Tuning a minibinder against a DUF6894 protein

The target was a DUF6894 domain-containing protein from Alphaproteobacteria: MPRYFFDTLNGEHVVDRDGEVLLDNESARQAAIRVVSELTPMKASHLWAGDDFKVVIRDENGIIGFLTVMATRIP

The starting design was a 72-residue minibinder: MKTYRVRPRTGLIIIPLVDDEDPDDIELIMIFEHEPGQPLPESDEDVEFDIPDPRARAAARELLRRFRRLLQ

This is the structural model for those sequences.
């Protein structure tokens, strides 16, 4: 089962040094969505100011995907 | 809190998150998932948004345009 890493990009690169062993890439994508859900309240003021953030999904061989989080307010 | 899933046909998955605790204001948070090297749809009309509120749907299209610009 591969080890996956979930870095955060938000003006700086926060590297996930520990990672998590997961079944497959789909499991990693679901885990990344949970990471976004945990981070979004902490990043809310930046999101409303127009600063997006990203979670980078990596395995031992490289990047397999990105989640980019953006926000807007509907007048 | 409502979430919406967009059908992934091009390797782009859009998961709209709506957190509306103020009835006069609607806040839209979207998560764009993409893989390196995956092509994007040529226009926002190629992406189906299952969002009942037309203002929220228009805002989702605006966020998709911003996301496309970031990738280019």
């Amino acid at each position: 089962m591969p080890r996956y890493f979930f870095d955060t990009l938000n003006g700086e690169h926060v590297v996930d040094r520990d990672g998590e062993v997961l079944l497959d890439n789909e499991s990693a994508r679901q885990a990344a969505i949970r990471v976004v859900s945990e981070l979004t309240p902490m990043k809310a003021s930046h999101l409303w100011a127009g600063d997006d953030f990203k979670v980078v999904i990596r395995d031992e061989n490289g990047i397999i995907g990105f989640l980019t989080v953006m926000a807007t307010r509907i007048p | 809190m409502k979430t919406y899933r967009v059908r992934p046909r091009t390797g782009l998955i859009i998961i709209p998150l709506v957190d509306d605790e103020d009835p006069d204001d609607i806040e839209l948070i979207m998560i764009f998932e993409h893989e390196p090297g995956q092509p994007l749809p040529e226009s926002d009309e190629d992406v189906e948004f299952d969002i009942p509120d037309p203002r929220a749907r228009a805002a989702a299209r605006e966020l998709l345009r911003r996301f496309r610009r970031l990738l280019q």

The site centered on a target strand running through Phe66 to Ile74. A binder strand paired with it through backbone hydrogen bonds from residues 26, 28, 30, 32 and 34. Side chains along that strand also reached the target's helical residues Arg29, Val36 and Trp48, while the binder's helix lay over the target's Met70 and Ile74. Every structure and outcome here was computed, not measured.

The first mutant made the change Leu28→Phe, and the binder was predicted to bind worse. In the pairing strand, leucine had hydrogen-bonded to and rested against the target's Thr72. With phenylalanine no reliable pose emerged, perhaps because the ring was too bulky.

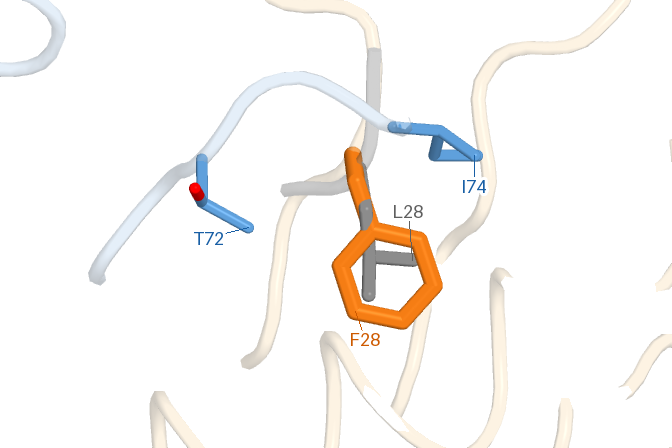
Leu28→Phe near the target's Thr72 and Ile74, with the old side chain gray, the new one orange and target residues blue. The close-ups each come from a single predicted structure, whose polar contacts are dashed; the description keeps to bonds found in a majority of the models.

The model suggested that Glu27→Tyr with Glu35→Lys left affinity higher than before. Glu27, in the strand, had touched the target's Trp48; the broader tyrosine also reached Thr72 and Arg73. Loop residue 35 gave up a salt bridge to the target's Arg29 and only grazed Ile64 and Gly65, and the binder's Arg55 came off the target's Ile74. Wider coverage may have outweighed those losses. Both changes were kept.

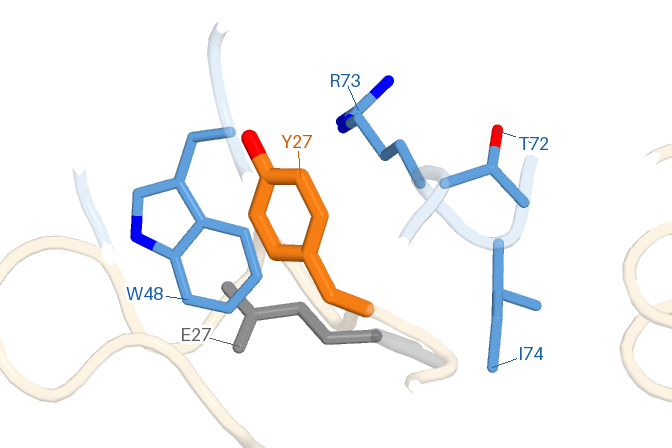
Glu27→Tyr beside the target's Trp48, Thr72, Arg73 and Ile74.

Carrying Asp25→Leu, Glu33→Thr and Phe67→Tyr, the binder was expected to bind far worse than the best design so far. Asp25 and Glu33 had formed salt bridges with the target's Arg73 and Arg29 respectively, and helix residue Phe67 had covered its Thr68 and Met70. The mutant had no dependable pose, and no single change could be blamed.

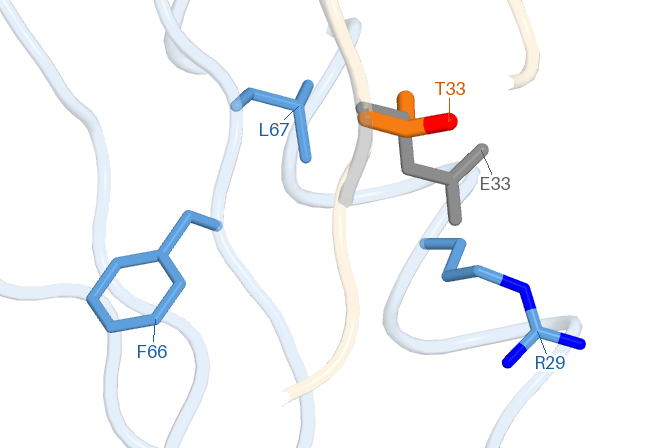
Glu33→Thr near the target's Arg29, Phe66 and Leu67.

When Tyr27→Lys was made, predicted binding improved, and the change stayed. Lysine still lay against the target's Trp48 and Arg73 but left Thr72, which the binder's Leu28 now packed against; the binder's Ile29 lost Trp48. Lysine's long carbon chain can cover an aromatic ring, but its charge sat close to Arg73's, so the contacts did not readily explain the gain.

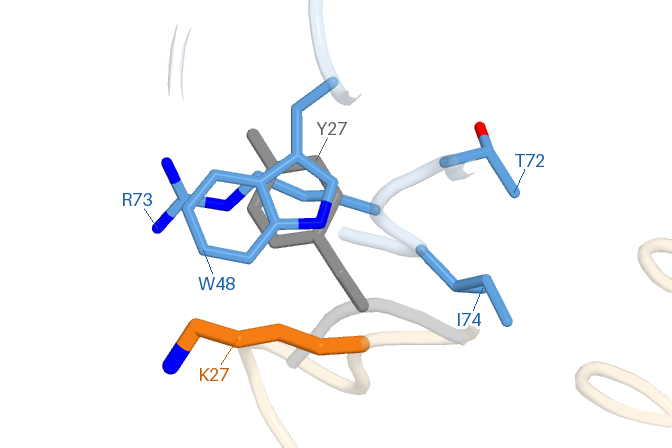
Tyr27→Lys beside the target's Trp48, Thr72, Arg73 and Ile74.

Together, Asp24→Lys, Glu33→Arg and Phe67→Leu left modelled affinity far lower, with no trustworthy pose. Loop residue Asp24 had only brushed the target's Ile74. Likelier causes were a positive charge facing the target's Arg29 and a smaller side chain over its Met70.

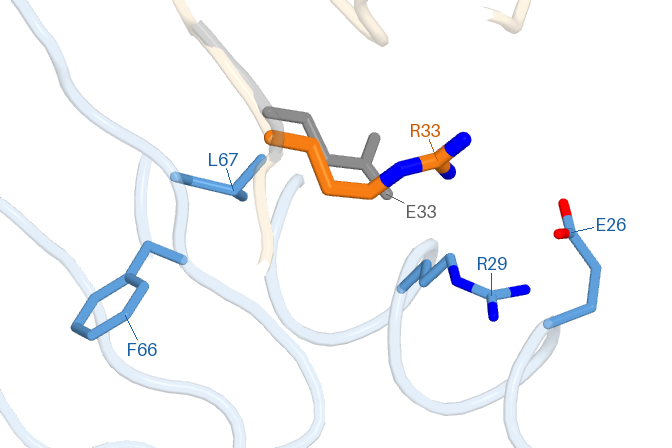
Glu33→Arg near the target's Glu26, Arg29, Phe66 and Leu67.

With Pro8→Thr, Asp25→Gly and Ala59→Gly, the binder was predicted to bind far better, and all three were carried forward. Position 8, in another strand, had no steady target contact either way. Gly25 lost the salt bridge to the target's Arg73, and helix residue Gly59 only skimmed the target's Ile74, where alanine had packed. The binder's Ile29 regained the target's Trp48. The glycines may have let the chains settle together, though the contacts explained little of so large a gain.

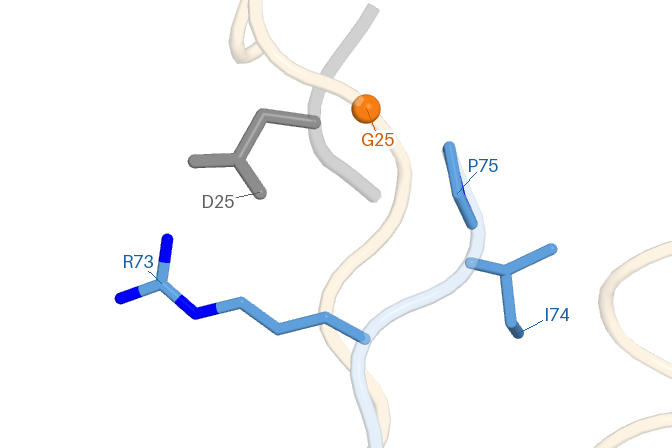
Asp25→Gly near the target's Arg73, Ile74 and Pro75.

Once Arg66→Trp was introduced, computed binding became far weaker. From the helix, arginine had formed a salt bridge with the target's Asp52, lain against Met70 and hydrogen-bonded to the backbone of Ala71. A rigid, uncharged ring probably could not do all those jobs, and no convincing pose was found.

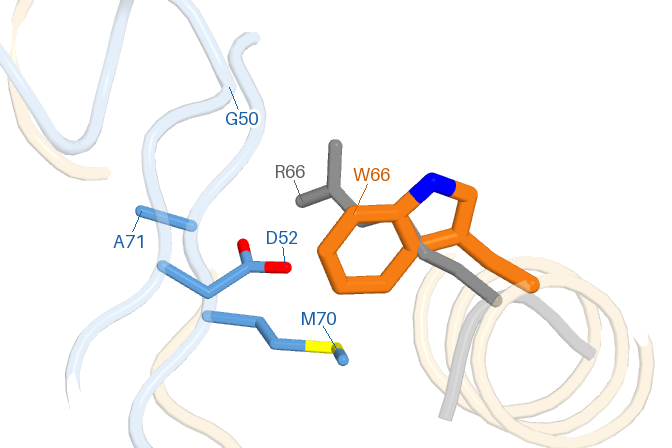
Arg66→Trp, laid onto the earlier design's pose, with the target's Gly50, Asp52, Met70 and Ala71.

The model indicated that Ile26→Leu, Leu28→Lys and Arg66→Lys lowered affinity sharply. Both strand positions kept their backbone bonds, and Leu26 still touched the target's Ile74, but Lys28 leaned on Ile74 instead of Thr72. Lys66 stayed on the target's Met70 while trading the Asp52 and Ala71 links for a hydrogen bond to Gly50's backbone. Intact strand pairing was apparently not enough.

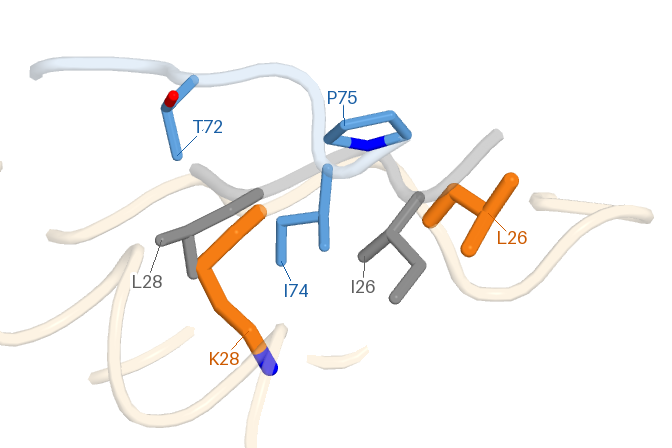
Leu28→Lys and Ile26→Leu with the target's Thr72, Ile74 and Pro75.

Bearing Ile31→Leu, Glu33→Tyr and Arg55→Asn, the binder was expected to bind about as well as the best design so far. Leu31, in the strand, kept the target's Val36 and Leu67 and added its Ile33. Tyr33 lost the salt bridge and the target's Leu67 but packed against its Arg29, Ile57 and Gly65, and the binder's Ile13 also met Arg29. Helix residue 55 lost a hydrogen bond to the backbone of the target's Pro75. New packing may have offset the lost polar bonds. The changes were not kept.

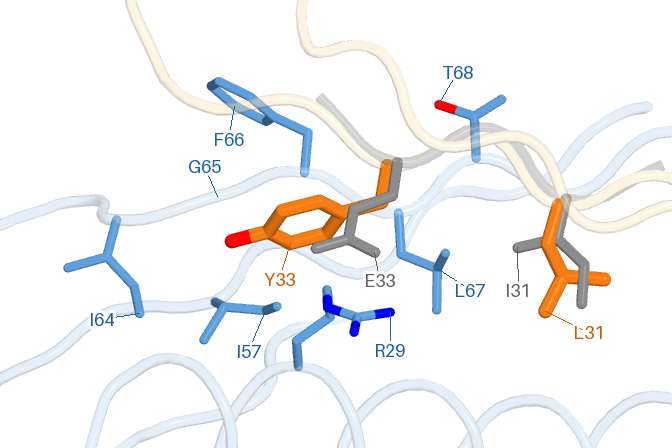
Glu33→Tyr and Ile31→Leu among target residues including Arg29, Ile57, Gly65 and Leu67.

When Arg55→Val, Leu63→Ile and Leu71→Glu were made in the helix, predicted binding strengthened, and all three were retained. Val55 exchanged the bond to the target's Pro75 for nonpolar contact with Ile74. Ile63 covered the target's Met70, Ala71 and Thr72, as leucine had. Glu71 formed a salt bridge with the target's Lys54, which leucine had hardly reached. Either new contact could have helped.

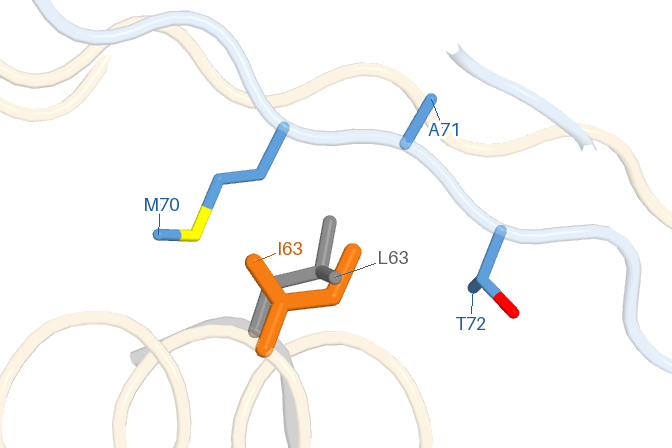
Leu63→Ile against the target's Met70, Ala71 and Thr72.

On this updated design, Arg66→Trp left modelled affinity far lower, again without a credible pose. Arginine had no salt bridge to the target's Asp52 here, so its fit against Met70 and its bond to Ala71 seemed important in themselves.

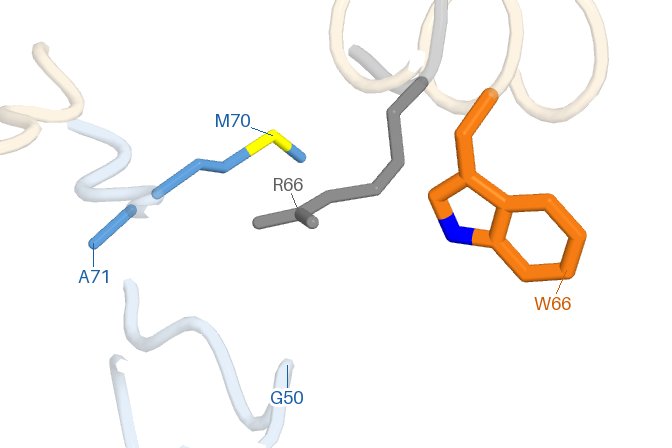
Arg66→Trp, laid onto the earlier design's pose, with the target's Gly50, Met70 and Ala71.

Carrying Leu28→Ile, Met30→Phe and Pro36→Leu, the binder was predicted to bind far worse and could not be placed reliably. Leu28 and Met30 had paired with the target's Thr72 and Met70, while loop residue Pro36 had nestled against its Ile63, Ile64 and Phe66. Altered side-chain shapes or a looser loop might have spoiled the fit.

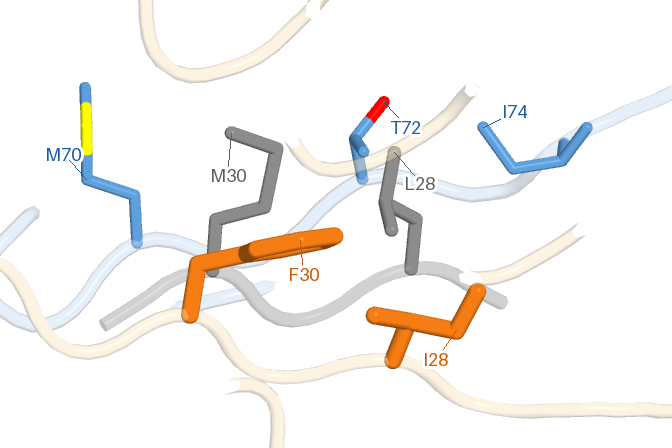
Leu28→Ile and Met30→Phe near the target's Met70, Thr72 and Ile74.

If Leu28→Pro and Lys35→Arg were made, computed binding fell steeply, leaving no clear pose. Lys35 had only grazed the target's Ile64, Gly65 and Phe66. Proline was the stronger suspect, since it lacks the backbone NH used in pairing with the target's Thr72.

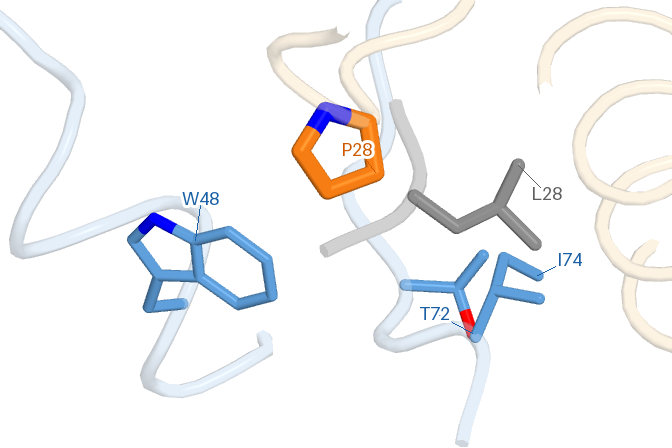
Leu28→Pro near the target's Trp48, Thr72 and Ile74.

The model suggested that Ile26→Val, Leu28→Phe and Glu71→Lys made affinity much lower, and it gave no firm pose. Valine offered less surface for the target's Ile74, phenylalanine had already fared poorly alone, and lysine put a like charge opposite the target's Lys54. Any of these could have contributed.

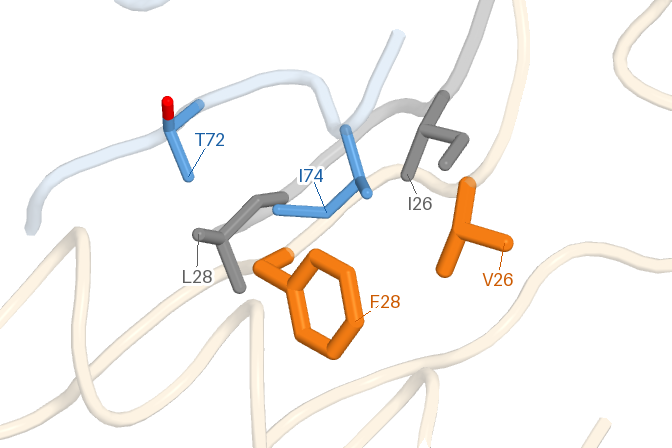
Leu28→Phe and Ile26→Val near the target's Thr72 and Ile74.

With Glu33→Arg alone, the binder was expected to bind far worse and had no reliable pose. Glutamate had touched the target's Leu67 and formed a salt bridge with its Arg29. Since neutral tyrosine had been tolerated in an earlier combination, repulsion from Arg29 probably mattered beyond the lost bridge.

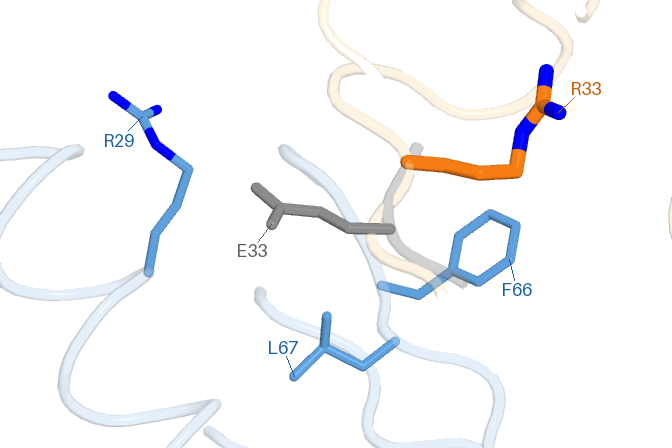
Glu33→Arg beside the target's Arg29, Phe66 and Leu67.

When Ile26→Lys, Ile31→Glu and Glu71→Gly were made, predicted binding weakened greatly and the pose became uncertain. Ile26 had packed against the target's Ile74, and Ile31 had lightly touched its Val36, Thr68 and Val69. Placing charges in these largely nonpolar surroundings was probably costly, and glycine could not bridge to the target's Lys54.

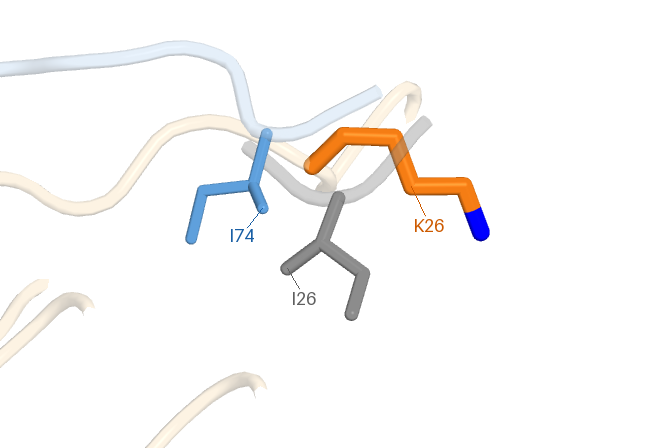
Ile26→Lys, laid onto the earlier design's pose, beside the target's Ile74.

The best design overall carried Pro8→Thr, Asp25→Gly, Glu27→Lys, Glu35→Lys, Arg55→Val, Ala59→Gly, Leu63→Ile and Leu71→Glu. It had a confidently modelled interface and was predicted to bind far better than the start: MKTYRVRTRTGLIIIPLVDDEDPDGIKLIMIFEHKPGQPLPESDEDVEFDIPDPVARAGAREILRRFRRLEQ

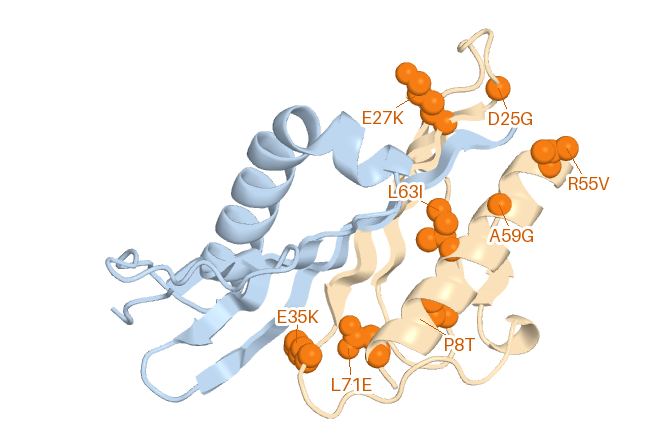
The whole final complex, with the target pale blue, the binder pale orange and side chains that differ from the start as orange spheres.

For this target, the predictions favored an unbroken binder strand pairing with the target's Phe66 through Ile74. Along it, they favored Ile26 on the target's Ile74, Leu28 on Thr72, Lys27 and Ile29 on Trp48, Phe32 on Met70 and Glu33 opposite Arg29, with Pro36 just beyond on Ile63, Ile64 and Phe66. In the binder's helix, they favored nonpolar Val55 against the target's Ile74; Ile63, Phe67 and Leu70 around its Met70; Arg66 reaching the backbone of its Ala71; and acidic Glu71 opposite its Lys54. Glycines at binder positions 25 and 59 belonged to the largest predicted gain, though neither was tested alone.

The clearest things to avoid in the binder, according to the predictions, were phenylalanine at 28, arginine at 33 and tryptophan at 66. Other replacements for Leu28, and charges at 26 and 31, also looked unfavorable, but were seen only in combination with other changes.